# A nanobody against ribosomal protein bS16

The surface covered by this nanobody spanned several strands, a helix and nearby loops of bS16, a protein of the bacterial small ribosomal subunit. It mixed aromatic and aliphatic side chains with charges of both signs.

The target sequence: MAVKIRLQQTGSRNRRTYRVVVMDESKRRDGAVIEYVGFVNPLVKPQQVKIDKERMAYWKSKGALPTPGVAKLLG

The starting nanobody, a VHH: QVQLQESGGGLVQAGGSLRLSCAASRSIDNFDTMNWYRQPPGMQRELVATIAIIDYTDYADSVKGRFTISRDRARNTVYLQMNSLKPEDTGVYYCNARLPPTEYYGIRQYWGQGTQVTVSS

Backbone model:
């Protein structure tokens, strides 16, 4: 299974923010995003983190693997 | 701001089929997922089927092989084809749509009013 939960960079060059995405990493193109489950703005204190915990739990129950960056956000 | 309207529910004998429709009041291209939930009598609402951005679909174990979720982007409509219906499929079926989280909005989701499905022996 190649489904992962990872950070996807968004925002502008000087204002980088991130989406938390579920994606099929067997696909080489960015068109492989399955679902957006969060938003992260690290530029503010405390950092802005919005996670759809219900959908995150659902995907983890299906075997999706959080990357280290996402795992840190989940605590 | 988004309205979802289900149709296609009704009374059907076990072994029969129904096709549910969920029409959205705006383009479904911007939704993160569209989902069907059901609430059996006296029980909690449960997820039945999901269709996600790349037409990735998934189902509850109890309906795999019998139910198929699909969508028609041109008609802003999501369908649930329900075959080989069983009495335990009885419940109110709800359409659900989720929007991507953004800088300004967290989790946003929209629900239809529900359509009754009753499967008799």
């Amino acid at each position: 299974m190649a489904v992962k939960i990872r950070l996807q960079q968004t925002g502008s060059r000087n204002r980088r923010t991130y989406r938390v995405v579920v994606m099929d990493e067997s696909k080489r193109r960015d068109g492989a995003v399955i679902e957006y489950v969060g938003f992260v703005n690290p530029l503010v204190k405390p950092q802005q983190v919005k996670i759809d915990k219900e959908r995150m739990a659902y995907w983890k129950s299906k075997g999706a693997l959080p990357t280290p960056g996402v795992a840190k956000l989940l605590g | 701001q988004v309205q979802l309207q289900e149709s296609g529910g009704g009374l059907v004998q076990a072994g029969g089929s129904l096709r549910l429709s969920c029409a959205a009041s705006r383009s479904i291209d911007n939704f993160d997922t569209m989902n069907w939930y059901r609430q059996p009598p006296g029980m909690q609402r449960e997820l039945v089927a999901t269709i996600a951005i790349i037409d990735y679909t998934d189902y509850a174990d109890s309906v795999k092989g019998r139910f198929t979720i699909s969508r028609d982007r041109a008609r802003n409509t999501v369908y649930l084809q329900m075959n080989s219906l069983k009495p335990e499929d009885t419940g109110v079926y709800y359409c659900n749509a989720r929007l991507p989280p953004t800088e300004y909005y967290g989790i946003r989701q929209y629900w239809g009013q529900g359509t009754q499905v009753t499967v008799s022996s």

Residues are numbered sequentially along each chain, not by an antibody scheme. Every structure and every verdict on a sequence change came from prediction, not measurement. Each mutant was built on the baseline, the best design up to then, and compared with it.

## 1. D58L and R98I

The binder's Asp58, in CDR2, hydrogen-bonded to target Tyr58 and formed a salt bridge with Lys62. Its Arg98, in CDR3, paired with target Asp52 and Glu54. With both made hydrophobic, the mutant ranked far lower, and no reliable pose emerged. Losing salt bridges at two sites probably contributed, though their shares could not be separated.

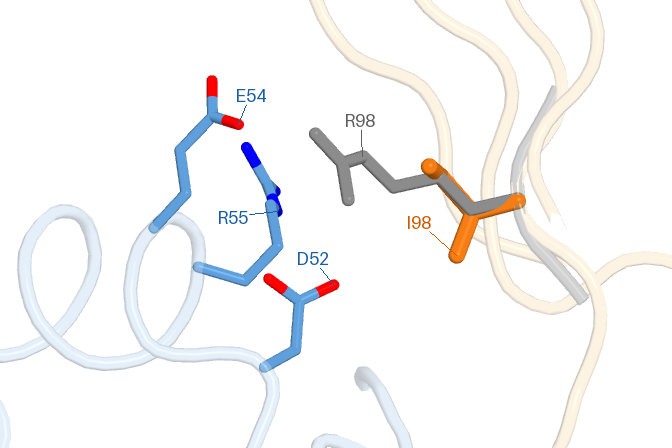
R98I overlaid on the baseline pose near target Asp52, Glu54 and Arg55, with the old side chain gray, the new one orange and target residues blue. Each close-up shows one of several predicted models, with close polar atoms joined by dashes; only those that persist from model to model count as bonds in the text.

## 2. T50N, P101G and E103D

On the binder, Thr50 grazed the target's helix, Pro101 lay against target Tyr36 and Gly38, and Glu103 reached target Arg15 and Phe39. This mutant underperformed badly in silico and could not be placed with confidence. Glycine may have loosened CDR3, while aspartate, one carbon shorter than glutamate, may have fallen short of Arg15.

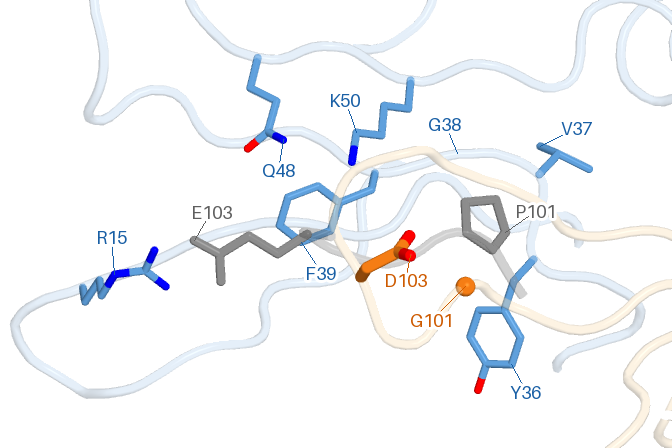
E103D and P101G overlaid on the baseline pose, with target Arg15, Tyr36, Gly38 and Phe39.

## 3. R98K, E103Y and G106Y

These substitutions replaced both salt-bridging residues of CDR3, along with Gly106, which brushed target Lys50. By the model, the mutant was far less likely to bind, and its position was uncertain. Lysine kept the charge but may have spanned two carboxylates less well than arginine, and tyrosine offered target Arg15 no countercharge.

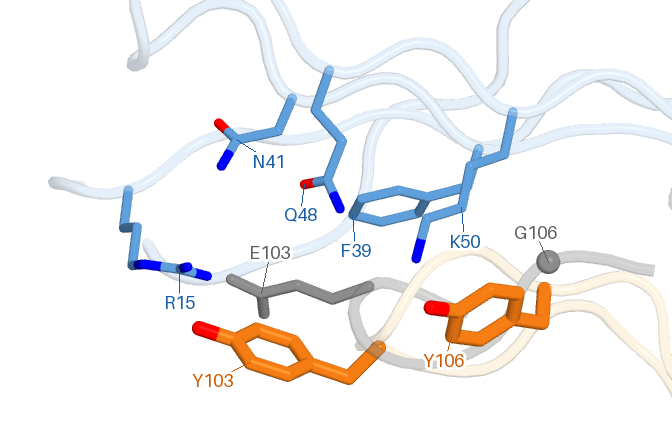
E103Y and G106Y overlaid on the baseline pose, with target Arg15, Phe39 and Lys50.

## 4. Y104D and I107L

Further along CDR3, Tyr104 hardly reached target Lys50, while Ile107 rested on target Ile51 and Asp52. The ranking was essentially unchanged, so the baseline stayed. Asp104 found no lasting partner, and Leu107 kept the old contacts and added Lys50. Two hydrogen bonds to the target were lost nearby, perhaps offsetting the extra packing.

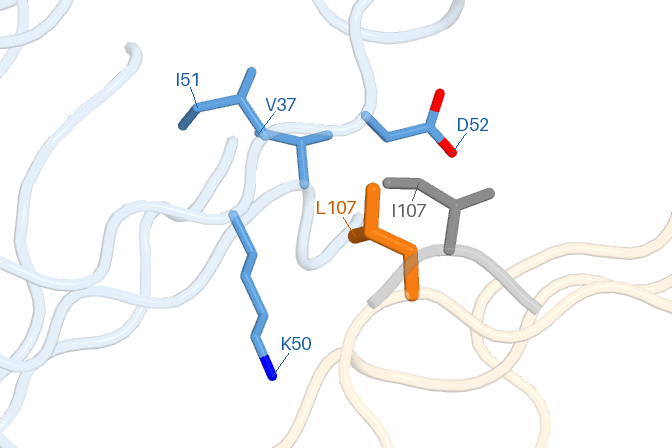
I107L beside target Lys50, Ile51 and Asp52.

## 5. A52S, D58F and Y105F

The binder's Ala52 touched target Ile34, its Asp58 held target Tyr58 and Lys62, and its Tyr105 skimmed target Lys50. The modelled interaction held level, and the substitutions were not kept. Ser52 stayed on Ile34, Phe105 had no steady contact, and Phe58 settled against target Ile34 and Trp59. That packing, with three new hydrogen bonds elsewhere, may have compensated for the lost salt bridge.

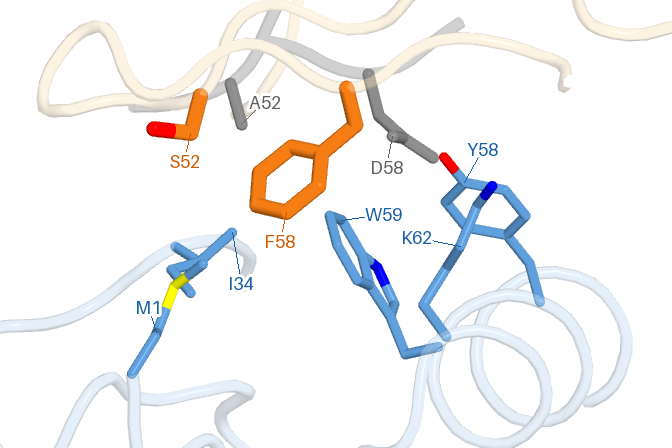
D58F and A52S with target Ile34, Tyr58, Trp59 and Lys62.

## 6. A52W, Y56M and E103Y

In CDR2, Ala52 and Tyr56 shared target Ile34, with Tyr56 also on target Trp59. In CDR3, Glu103 paired with target Arg15. The mutant ranked lower. Trp52 made several new contacts, but neighbouring Ile53 lost its hold, and Met56 kept only Trp59. Tyr103 lay on target Phe39 and Asn41 without a salt bridge. The added bulk apparently did not repay these losses.

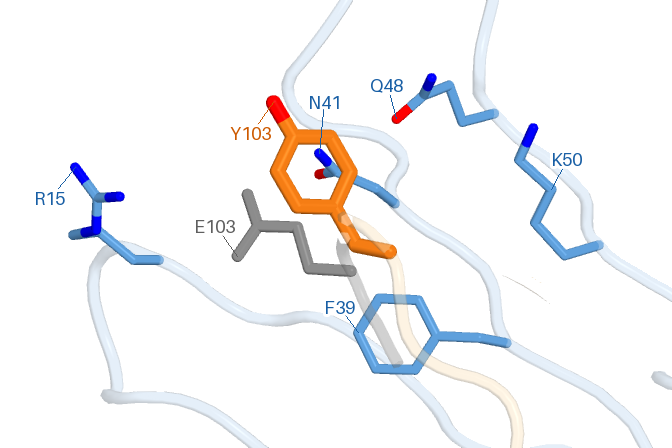
E103Y with target Arg15, Phe39 and Asn41.

## 7. I53F and G106E

The binder's Ile53 sat against target Ile34 and Tyr36 and shared a backbone hydrogen bond with Ile34. Gly106 lay at the fringe of target Lys50. The modelled interaction got weaker. Neither new residue made steady contact, and the nanobody shifted, its Arg98 trading target Glu54 for Glu35. The phenyl ring may have fitted poorly against the strand.

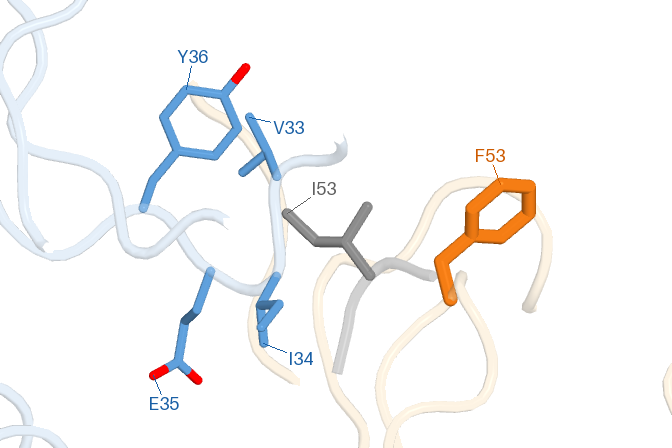
I53F with target Ile34, Glu35 and Tyr36.

## 8. A52T and I54A

Both of these CDR2 residues originally leaned on target Ile34. The mutant outperformed the baseline in silico and replaced it. Thr52 hydrogen-bonded to the backbone of Ile34 while still packing against that residue, and the smaller Ala54 kept its contact. Binder Ile53 lost contacts, but CDR3 gained some with target Lys50. Threonine, with both a hydroxyl and a methyl group, plausibly suited the exposed strand, although it was not tested alone.

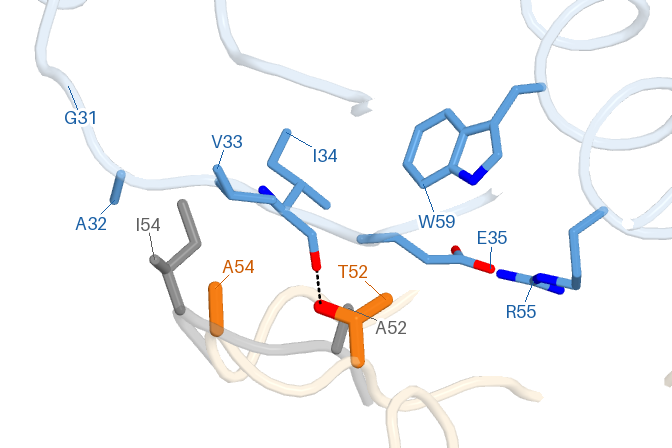
A52T and I54A with target Val33, Ile34 and Glu35.

## 9. T33S, Y105R and I107A

Thr33, in CDR1, touched target Glu35. In CDR3, Tyr105 now made a backbone hydrogen bond to target Lys50, and Ile107 covered target Ile51 and Asp52. The modelled interaction got stronger, and all three substitutions were carried forward. Ser33 and Arg105 made only glancing contact, and Ala107 kept just Asp52. However, binder Pro101 now reached Ile51 and Asp52, and Thr52 reached Glu35. Trimming side chains may have let their neighbours settle closer.

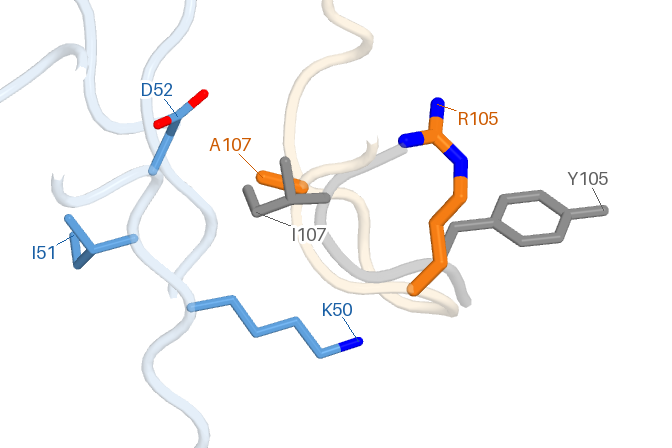
I107A and Y105R with target Lys50, Ile51 and Asp52.

## 10. T52S, I53V and G106F

The binder's Thr52 engaged target Ile34 and Glu35, Ile53 was back on target Tyr36, and Gly106 still skirted target Lys50. By the model, this mutant was less likely to bind. Ser52 kept the hydrogen bond but lost Glu35, and Val53 no longer reached Tyr36. Phe106 did lie against Lys50, but that seemingly failed to make up for the thinner packing in CDR2.

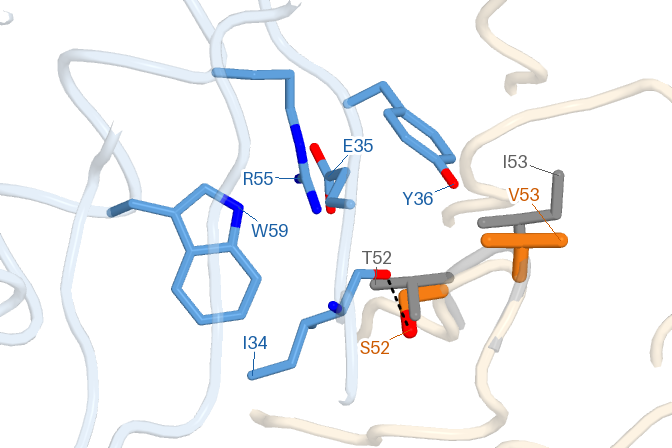
T52S and I53V with target Ile34, Glu35 and Tyr36.

## 11. I53K, Y56S and D58W

All three sites were in CDR2. Ile53 touched target Tyr36, Tyr56 lay across target Met1, Ile34 and Trp59, and Asp58 held target Tyr58 and Lys62. The ranking fell steeply, with no trustworthy pose to inspect. Giving up two hydrophobic contacts and a salt bridge together was probably too much for this loop.

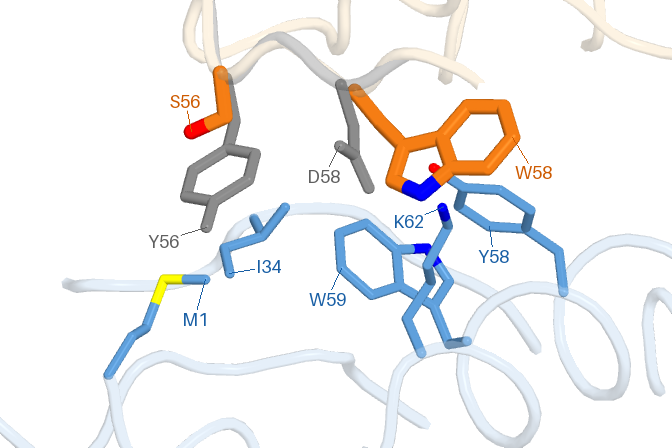
D58W and Y56S overlaid on the baseline pose, with target Met1, Ile34, Tyr58, Trp59 and Lys62.

## 12. S33G and P100L

The binder's Ser33 was only just within reach of target Glu35 and Arg55, while Pro100 rested on target Tyr36. The modelled interaction became much weaker. Gly33 made no steady contact. Leu100 still touched Tyr36, but binder Pro101 left target Ile51 and Asp52, and Arg98 swapped target Glu54 for Glu35. The proline's rigidity may have been holding its neighbours in place.

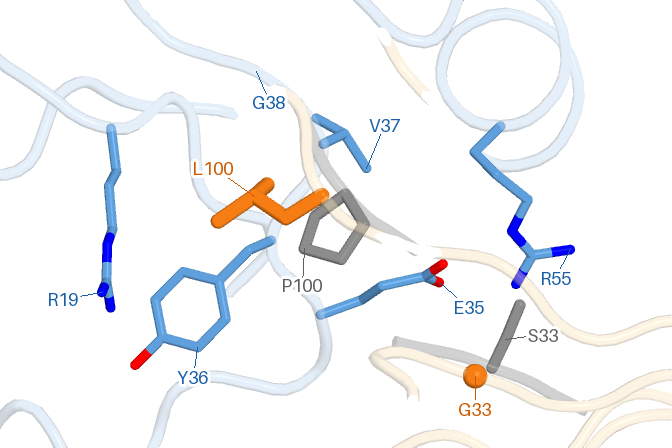
P100L and S33G with target Glu35, Tyr36 and Arg55.

## 13. I53L, D58E and P101L

On the binder, Ile53 met target Tyr36, Asp58 bridged to target Lys62, and Pro101 nestled among target Val37, Gly38, Lys50, Ile51 and Asp52. The mutant ranked far below the baseline. Both leucines kept most or all of the old contacts, but Glu58 lay on target Trp59, missing Tyr58 and Lys62, and other CDR2 contacts slipped. These changes only partly explained so large a drop, and lost proline rigidity may have added to it.

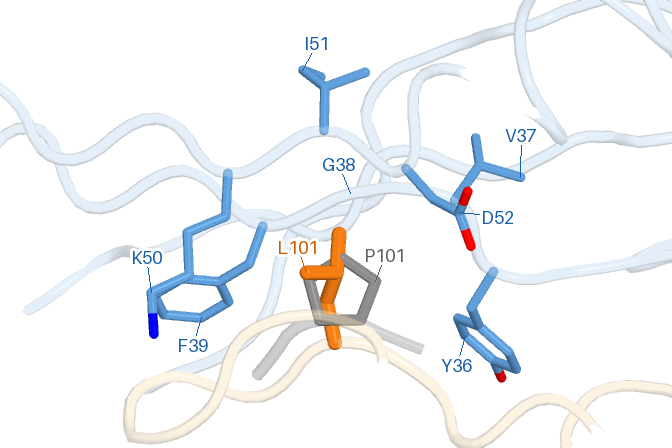
P101L with target Val37, Gly38, Lys50, Ile51 and Asp52.

## 14. N35D and D58F

Asn35, in CDR1, lightly touched target Arg55, and binder Asp58 had its polar links to target Tyr58 and Lys62. In silico, the mutant underperformed. Asp35 formed no salt bridge with Arg55, and Phe58 moved onto target Met1 and Trp59. Binder Thr50 also lost a hydrogen bond to Arg55. Since D58F had been tolerated in mutant 5, its cost may have depended on the surrounding substitutions, or N35D may have been responsible.

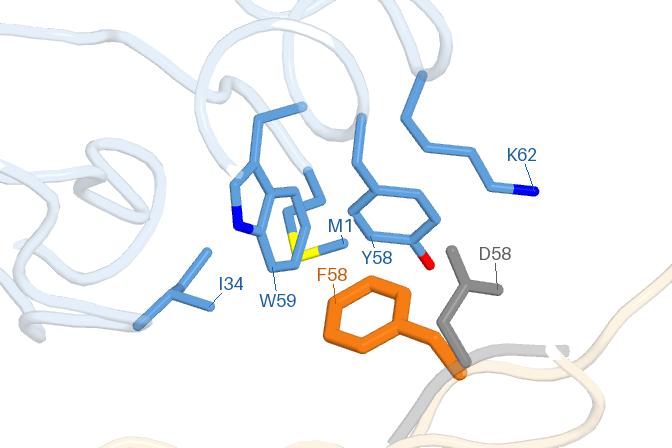
D58F with target Met1, Tyr58, Trp59 and Lys62.

## 15. D32T, Y59E and G106Q

Asp32, in CDR1, hydrogen-bonded to the backbone of target Tyr36 but sat close to the like charge of target Glu35. Binder Tyr59 and Gly106 just brushed target Lys62 and Lys50, respectively. This mutant ranked higher and became the baseline. Thr32 kept the hydrogen bond without the negative charge, Gln106 lay against Lys50, and Glu59 had no steady partner. Relief of repulsion was a plausible reason, though no substitution was isolated.

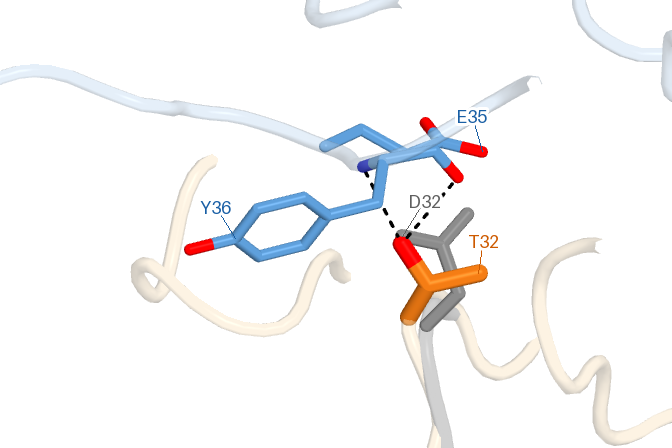
D32T with target Glu35 and Tyr36.

## 16. T50H and R105W

The binder's Thr50 hydrogen-bonded to target Arg55 and touched Tyr58, while Arg105 remained at the edge of target Lys50. By the model, binding became far less likely. His50 hydrogen-bonded to both Arg55 and Tyr58, and Trp105 stayed peripheral. Binder Asn35 lost its bond to Arg55, and Arg98 its packing on target Glu54. Histidine may have crowded the helix, but the contacts did not account for the size of the fall.

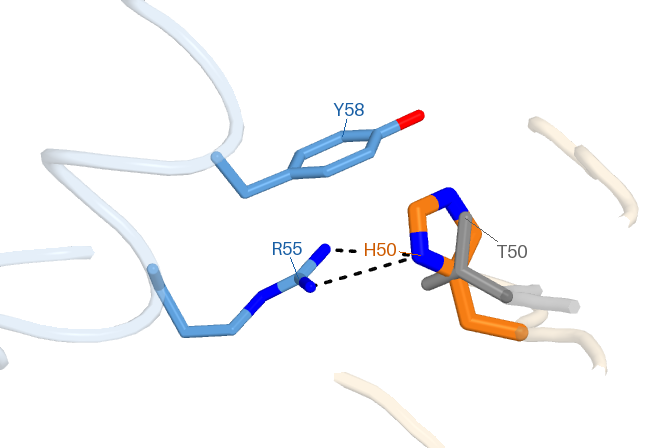
T50H with target Arg55 and Tyr58.

## The resulting design

Mutant 15 was the best overall, ranking far above the start with a confidently predicted interface. It carried D32T, T33S, A52T, I54A, Y59E, Y105R, G106Q and I107A.

Its sequence: QVQLQESGGGLVQAGGSLRLSCAASRSIDNFTSMNWYRQPPGMQRELVATITIADYTDEADSVKGRFTISRDRARNTVYLQMNSLKPEDTGVYYCNARLPPTEYRQARQYWGQGTQVTVSS

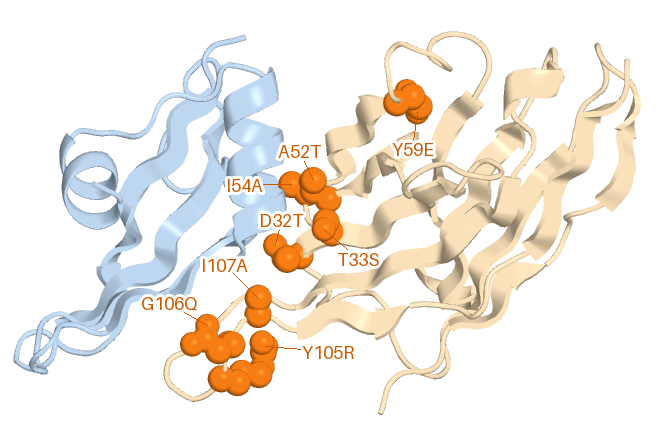
The final complex, with the target pale blue, the binder pale orange and side chains that differ from the start shown as orange spheres.

## What this target wants

Every substitution came in a group, so these preferences remain inferences. Along the target strand from Ile34 to Tyr36, the predictions favored neutral threonines at binder positions 32 and 52, each hydrogen-bonding to the backbone. Beside them, they favored Ala54, Ile53 against target Tyr36, and Tyr56 across target Met1, Ile34 and Trp59.

At the helix, they favored compact polar binder residues: Asn35 and Thr50 for target Arg55, and Asp58 for target Tyr58 and Lys62, although phenylalanine was tolerated there once. In CDR3, they favored Arg98 for target Asp52 and Glu54, Glu103 for target Arg15, prolines at 100 and 101, glutamine at 106 and a small residue at 107.

The predictions argued against an acid beside target Glu35, bulky rings at binder positions 50, 52 and 53, and replacing the prolines or salt-bridging residues of CDR3, even with side chains of the same charge.